# Side-chain chemistry at a nanobody interface with an Enterococcus PRD domain-containing protein

This site asks a binder to cover nonpolar patches on helices while accommodating nearby charged side chains and the exposed backbone of a loop. The target is a PRD domain-containing protein from Enterococcus, possibly a single domain of it, and the binder is a 126-residue nanobody. All structures and binding outcomes here are computed rather than measured.

Target sequence: MIEKKLDILKESNVITEETKQFVLSVSKYLMEKQVIDSEEHLDMFLTHLAMADARQKKNEPVAGMDEMILSQIQNDEKLDQSKELWKELSQYSSTEFSADERWFVYMHIINILNKEN

Starting nanobody: QVQLQESGGGLVQPGGSLRLSCAASGFTFSYYAMYWVRQAPEKGLEWVSTILYGGGLAYYKDSVKGRFTVSRDNAKNTLYLQMNSLKPEDAAQYYCAKAPGFDSFIREGILGSLYRGQGTQVTVSS

Modelled complex:
């Protein structure tokens, strides 16, 4: 599922082959760690990472997260865990994500870690 | 065409409860963060709650934390807001809203760009 979506994005010049490989590596890592609660949640996170990595490569800044939401993320008990996971995942990227992009990444990871089972 | 239809508003006494529903169509509901926003007479739009795709994470305005619970049923394309311990200051037109894109749904200044329904009125009076 995700690989077909990434191929479409690459063929449309939205992402590069390098971005595709980064996202596939993240997918493999998350599957091996059994962090993901559904294929749909994985797809949404990986799609976000593809778009964010493409923005870094194009030097296209993202608007900062809403302050009220940011304050709640900063107080989330799983924030430290999300930062540690991102430390592992970011090793697959050739770019450094801006602070604004990282807050959206932490939010997505916290969402995944807050499984609704 | 994105369509959002709110329901479940009404008149309650202070301390009462209401459950709002929002039927969504015209987009892949499960891909989007969804919002509850509200507007009191002669006031601007106010953010109430956000729930991320899948329903695993929700955020609330401080004044409603512990009293309101947002939830979603992606199989039914429906968003809910359970409102307990209602106060007079909660009286407003409540809107269900959809983010414009699935990778930009929680950003500064976003309230004006949300796709929202016609709303449902919540009135709290003694």
């Amino acid at each position: 599922m995700i690989e077909k979506k990434l191929d479409i994005l690459k063929e449309s010049n939205v992402i590069t082959e390098e971005t595709k490989q980064f996202v596939l590596s993240v997918s493999k890592y998350l599957m091996e760690k059994q962090v993901i609660d559904s294929e749909e949640h994985l797809d949404m996170f990986l799609t976000h990472l593809a778009m964010a990595d493409a923005r870094q490569k194009k030097n296209e800044p993202v608007a900062g997260m809403d302050e009220m939401i940011l304050s709640q993320i900063q107080n989330d008990e799983k924030l430290d865990q999300s930062k540690e996971l991102w430390k592992e995942l970011s090793q697959y990227s050739s770019t450094e994500f801006s602070a604004d992009e990282r807050w959206f990444v932490y939010m997505h990871i916290i969402n995944i870690l807050n499984k609704e089972n | 065409q994105v369509q959002l239809q709110e329901s479940g508003g009404g008149l309650v006494q202070p301390g009462g409860s209401l459950r709002l529903s929002c039927a969504a169509s015209g987009f892949t509901f499960s891909y989007y963060a969804m919002y509850w926003v509200r507007q009191a007479p002669e006031k601007g739009l106010e953010w109430v709650s956000t729930i991320l795709y899948g329903g695993g994470l929700a955020y609330y305005k401080d004044s409603v934390k512990g009293r309101f619970t947002v939830s979603r049923d992606n199989a039914k394309n429906t968003l809910y807001l359970q409102m307990n311990s209602l106060k007079p200051e909660d009286a407003a037109q409540y809107y269900c809203a959809k983010a414009p894109g699935f990778d930009s749904f929680i950003r500064e200044g976003i309230l004006g760009s949300l796709y929202r329904g016609q709303g449902t009125q919540v009135t709290v009076s003694s």

Numbering runs sequentially along each chain and follows no antibody scheme. Each trial makes replacements in the working design, the best binder predicted up to that point.

## The CDR3 edge

Trial 1 makes Phe102→Glu/Glu108→Gln. Phe102 rests on target Met44 and Thr47, and Glu108 shares a backbone hydrogen bond with target Gly64. The variant is predicted to grip about as firmly as the working design, which is kept. Glu102 only grazes Met44, while Gln108 keeps the Gly64 bond and adds one to the backbone of target Met65. Loss and gain may cancel.

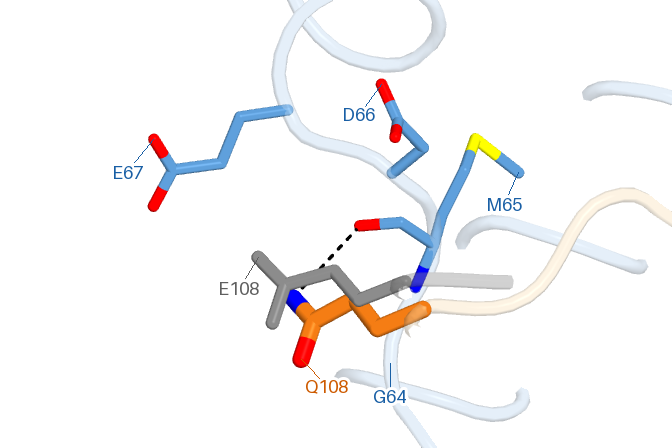
Glu108→Gln beside target Gly64 to Glu67, with the old side chain gray, the new one orange and target residues blue. Throughout, dashed lines are the polar contacts of just the one model drawn; the discussion ignores those that don't recur across predictions.

## CDR1 and CDR2 against the helices

Trial 2 makes Tyr31→Phe/Tyr59→His. Tyr31 contacts target Met44, and Tyr59 covers target Ile69, Gln72 and Ile73. The variant's predicted rank is far below the working design. No reliable complex emerges, so the new contacts are unknown. The smaller, more polar histidine may cover the isoleucines poorly, though neither replacement is isolated.

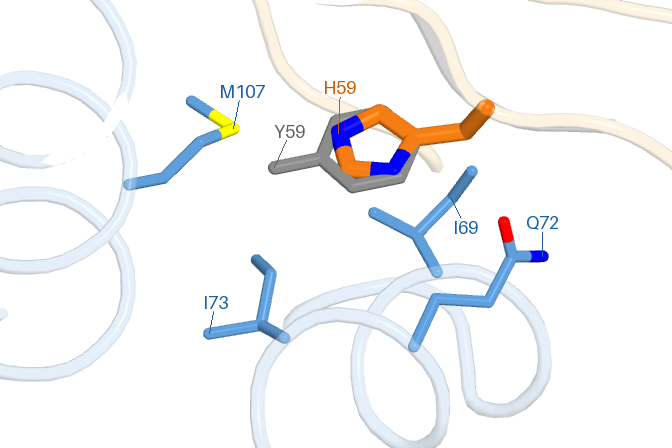
Tyr59→His, overlaid on the earlier pose, with target Ile69, Gln72, Ile73 and Met107.

Trial 3 makes Tyr53→Leu/Leu57→Phe. Tyr53 lies against target His41, Met44 and His108, hydrogen-bonding to the last, and Leu57 meets target Ile110 and Asn111. Predicted affinity worsens sharply. The binder cannot be placed reliably, and one possibility is that a rigid ring fits poorly in the leucine's space.

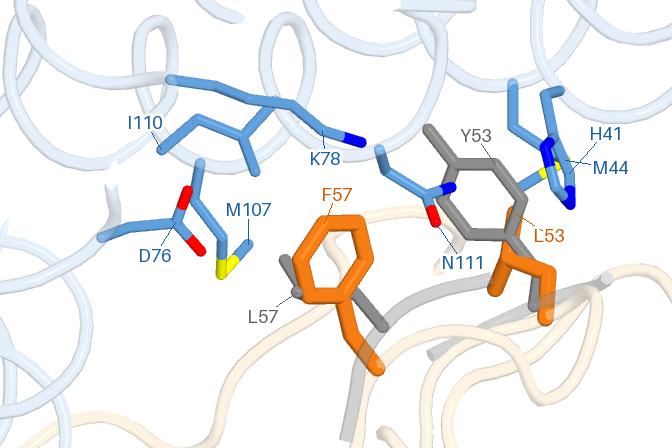
Tyr53→Leu/Leu57→Phe near target His41, Met44, Ile110 and Asn111.

Trial 4 makes Tyr53→Val/Gly56→Tyr, replacing the same tyrosine and a glycine that skims target Asn111, Asn114 and Glu116. Binding is expected to hold, and the working design stays. The nanobody adopts a different pose, with Tyr56 on target Ser12 and Val14 and Val53 just reaching target Met51. The tie therefore says little about either residue in the original pose.

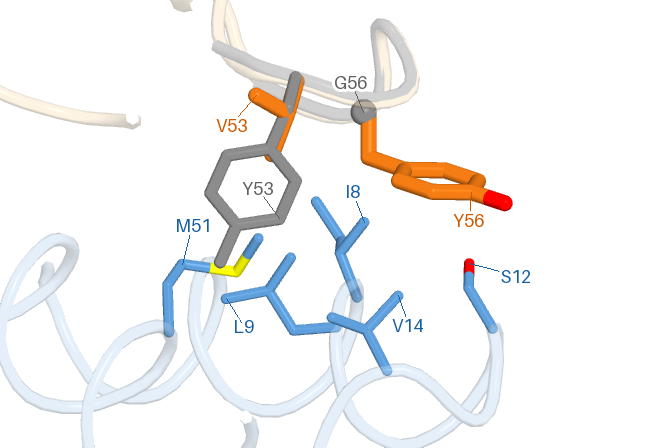
Tyr53→Val/Gly56→Tyr, with the old binder overlaid on the new pose, near target Ser12, Val14 and Met51.

Trial 5 makes Gly56→Asp/Leu57→Val. Both original residues adjoin target Asn111, to which the Leu57 backbone hydrogen-bonds. The variant is predicted to grip less firmly, and its placement is uncertain. Losing glycine's flexibility or leucine's reach could disturb this stretch of CDR2.

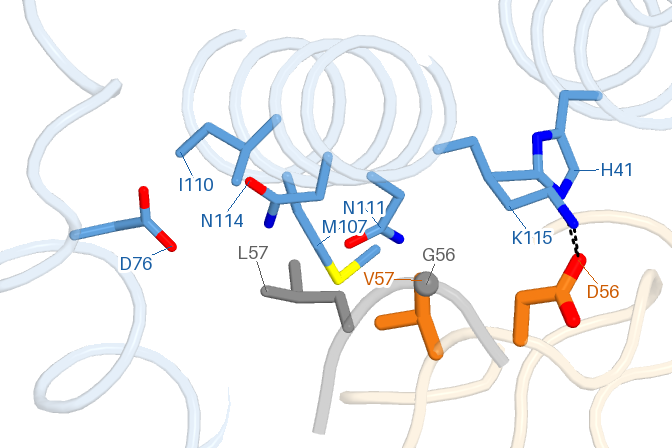
Gly56→Asp/Leu57→Val near target Met107, Ile110, Asn111 and Asn114.

## CDR3 along the target loop and Arg55

Trial 6 makes Ile106→Leu/Glu108→Lys. Ile106 sits on target Ile69 and Met107, and Glu108 pairs with the target Gly64 backbone. The variant is predicted to rank higher and becomes the working design. Leu106 keeps the packing and adds a backbone hydrogen bond with target Asp66, while Lys108 keeps the Gly64 bond and lies against target Met65. Binder Asp103 gains contact with target His48 and Met51, although binder Ser30, Tyr53 and Leu57 lose hydrogen bonds. Closer seating of CDR3 plausibly outweighs those losses.

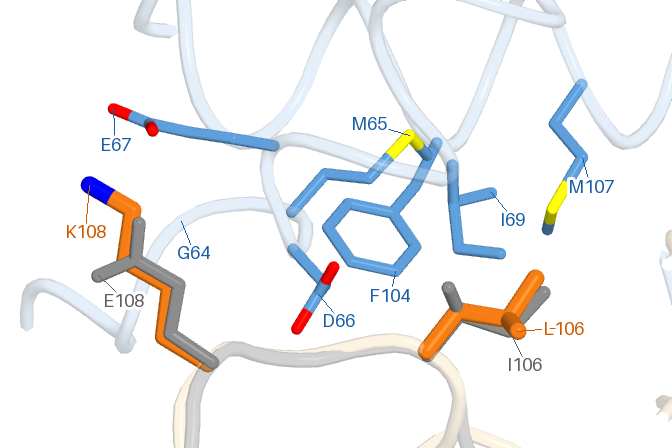
Ile106→Leu/Glu108→Lys with target Gly64, Met65, Asp66, Ile69 and Met107.

Trial 7 makes Asp103→Gln/Lys108→Glu. Asp103 forms a salt bridge with target Arg55 alongside its His48 and Met51 contacts, and Lys108 touches target Met65. Predicted affinity drops steeply, with no dependable pose. Glutamine cannot supply the bridge's charge, and glutamate may be disfavored near target Asp66 and Glu67.

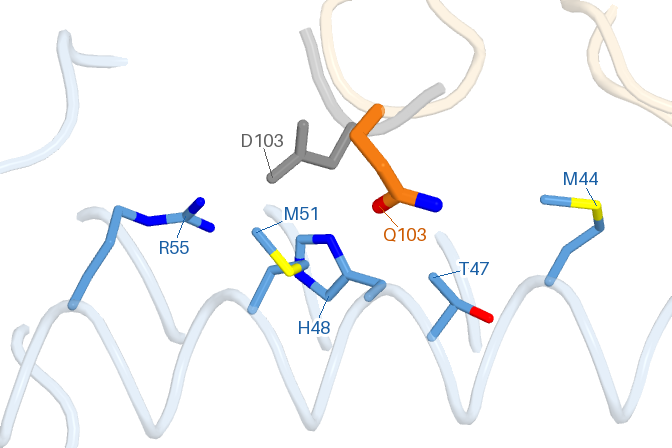
Asp103→Gln with target His48, Met51 and Arg55.

## The helical face shared by the CDRs

Trial 8 makes Leu52→His/Gly54→Asn. Leu52 now only brushes target Met107, as Gly54 does target Glu40. Binding is expected to stay level, and the pair is not carried forward. His52 contacts target Met107 and Asn111, and Asn54 hydrogen-bonds to Asn111 and, through its backbone, to target Lys115. The cost of stripping water from polar groups, or the lost contact between binder Asp103 and target His48, may offset these gains.

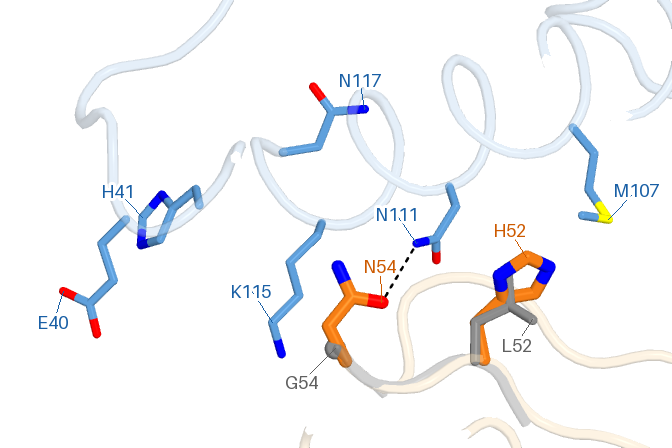
Leu52→His/Gly54→Asn near target Glu40, Met107, Asn111 and Lys115.

Trial 9 makes Asp103→Lys/Lys108→Arg, replacing the partners of target Arg55 and Met65, respectively. The predicted grip is far weaker, and no trustworthy complex forms. Because position 108 stays positive, repulsion between Lys103 and Arg55 is the likelier cause.

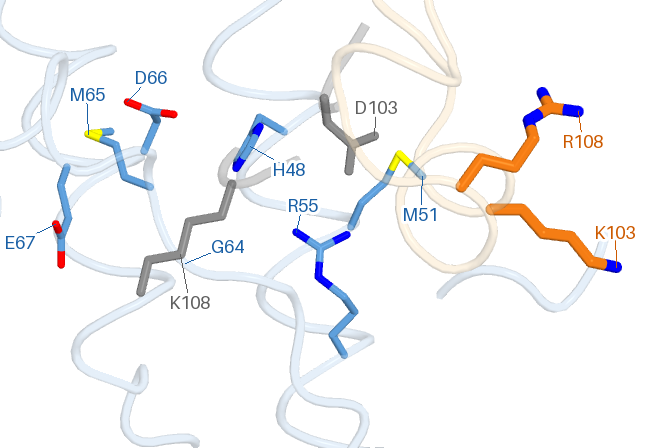
Asp103→Lys/Lys108→Arg, overlaid on the earlier pose, with target His48, Arg55 and Gly64 to Glu67.

Trial 10 makes Tyr53→Ile/Phe102→Asp. In the working design, these residues lean on target Met44 and Met51, respectively. The variant is predicted to rank far lower, and its pose is unresolved. Removing both rings may cost too much packing, but each was removed in an earlier tie, so neither appears indispensable.

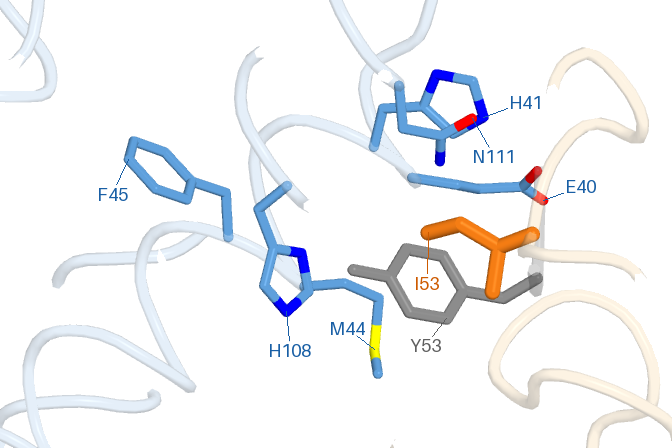
Tyr53→Ile near target His41, Met44, His108 and Asn111.

## The target loop and the helical rim

Trial 11 makes Tyr31→Phe/Arg107→Asn. Tyr31 lightly touches target Lys5. Arg107 lies across target Val62, Ala63 and Phe104 and hydrogen-bonds to the Ala63 backbone, close to the like charge of target Arg55. Predicted affinity worsens. Phe31 contacts target Met44, and Asn107 retains the Ala63 bond and Phe104 contact but misses Val62. Binder Lys108 also leaves target Met65, suggesting poorer coverage of the loop.

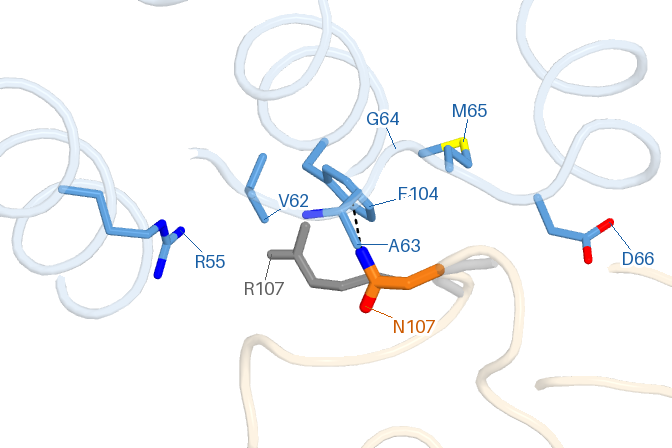
Arg107→Asn with target Arg55, Val62, Ala63 and Phe104.

Trial 12 makes Tyr31→Val/Leu52→Asn, at residues in marginal contact with target Lys5 and Met107, respectively. Binding is expected to fall greatly. No credible pose results, and such slight original contacts do not explain the loss.

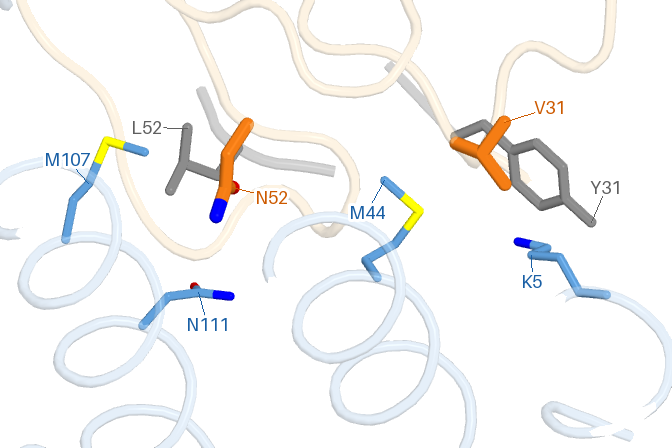
Tyr31→Val/Leu52→Asn with target Lys5, Met44, Met107 and Asn111.

Trial 13 makes Arg107→Ile/Lys108→Glu. The original pair spans the target loop from Val62 to Met65. The variant is predicted to grip less firmly. Ile107 touches target Ala63 and Phe104 but lacks the hydrogen bond and the Val62 contact, and Glu108 retains only the backbone bond to target Gly64. As in trial 11, arginine's reach may be worth more than relief from repulsion by target Arg55.

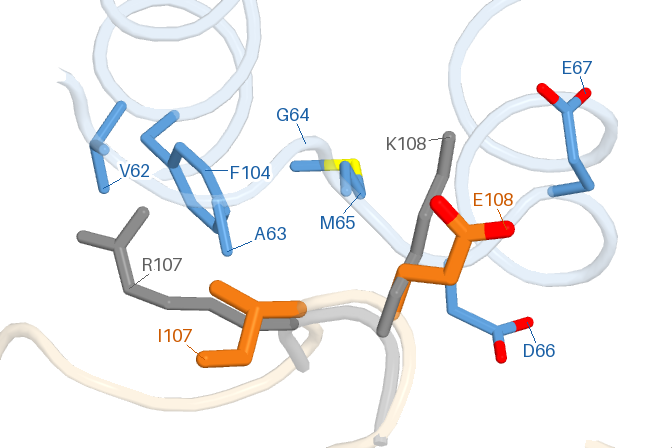
Arg107→Ile/Lys108→Glu with target Val62 to Glu67 and Phe104.

## The surface around target Met44 and Met107

Trial 14 makes Tyr31→Glu/Tyr53→Asp. Tyr31 grazes target Lys5, and Tyr53 rests on target Met44. The variant is predicted to rank above the working design and replaces it. Glu31 forms a salt bridge with Lys5, although it also nears the like charge of target Asp43. Asp53 keeps the Met44 contact, hydrogen-bonds to target Asn111 and pairs with target Lys115. Binder Leu57 and Phe105 gain contacts too. Complementing the two lysines probably contributes, though the replacements cannot be credited separately.

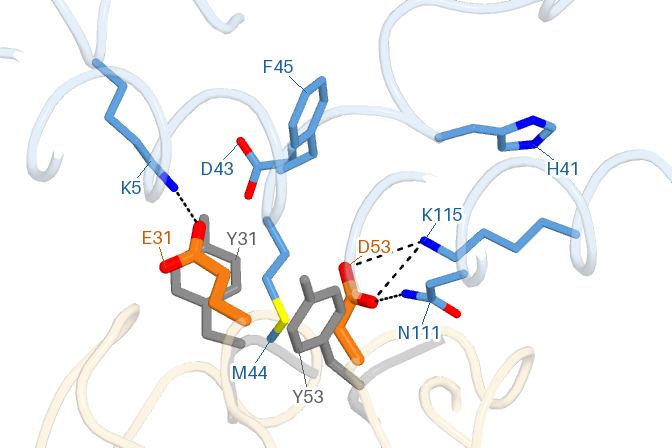
Tyr31→Glu/Tyr53→Asp with target Lys5, Asp43, Met44, Asn111 and Lys115.

Trial 15 makes Phe102→Ile/Leu106→Asn. Phe102 now contacts target Thr47, while Leu106 touches target Ile69 and Met107 and shares a backbone bond with target Asp66. Predicted affinity improves greatly, and both replacements are kept. The new residues have the same partners as the old, and binder Glu31 no longer sits close to target Asp43. Reduced repulsion may help, but the contacts do not account for so large a gain.

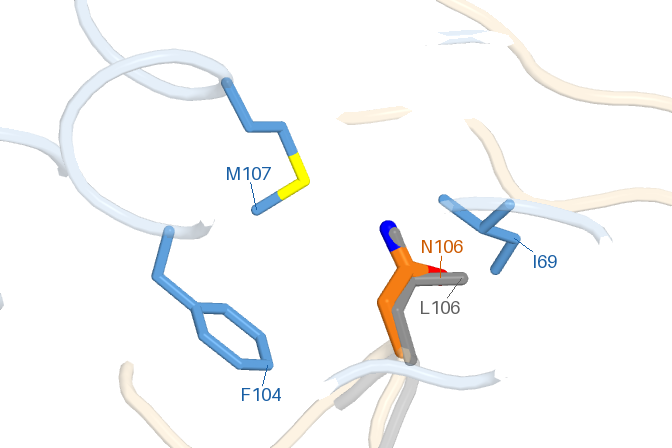
Leu106→Asn with target Ile69, Phe104 and Met107.

## The whole interface

The best design overall comes from trial 15 and carries Tyr31→Glu/Tyr53→Asp/Phe102→Ile/Ile106→Asn/Glu108→Lys relative to the start. It is predicted to bind far better than the starting nanobody, with a confidently modelled interface.

Final nanobody: QVQLQESGGGLVQPGGSLRLSCAASGFTFSEYAMYWVRQAPEKGLEWVSTILDGGGLAYYKDSVKGRFTVSRDNAKNTLYLQMNSLKPEDAAQYYCAKAPGIDSFNRKGILGSLYRGQGTQVTVSS

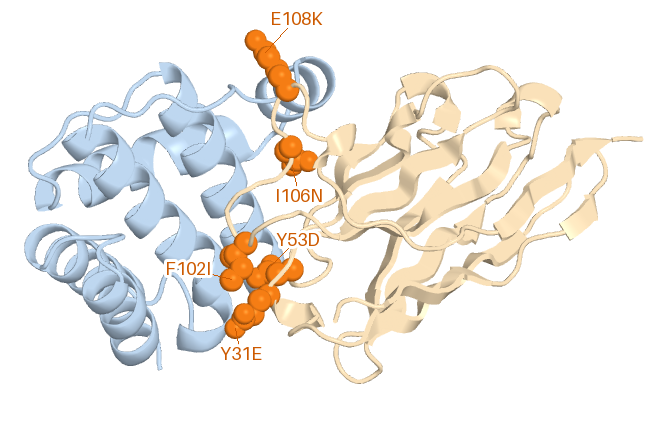
The final complex, with the target pale blue, the binder pale orange and side chains that differ from the start as orange spheres.

The predictions favor acidic binder residues at 31, 53 and 103, facing target Lys5, Lys115 and Arg55. They also favor a CDR3 that follows the target loop, with backbone hydrogen bonds at 106 and 108 and the long side chains of Arg107 and Lys108. Ile102 and Asn106 are favored as a pair. Nonpolar coverage of the helices comes from binder Trp47, Leu52, Leu57, Tyr59 and Phe105, although Trp47 and Phe105 are never varied.

Because every trial changes two residues, cautions about single positions remain inferences. The predictions argue against neutralizing or reversing the charge at 103, shortening Arg107, returning 108 to glutamate, or reshaping Leu57 and Tyr59. Extra hydrogen bonds alone do not ensure stronger predicted binding.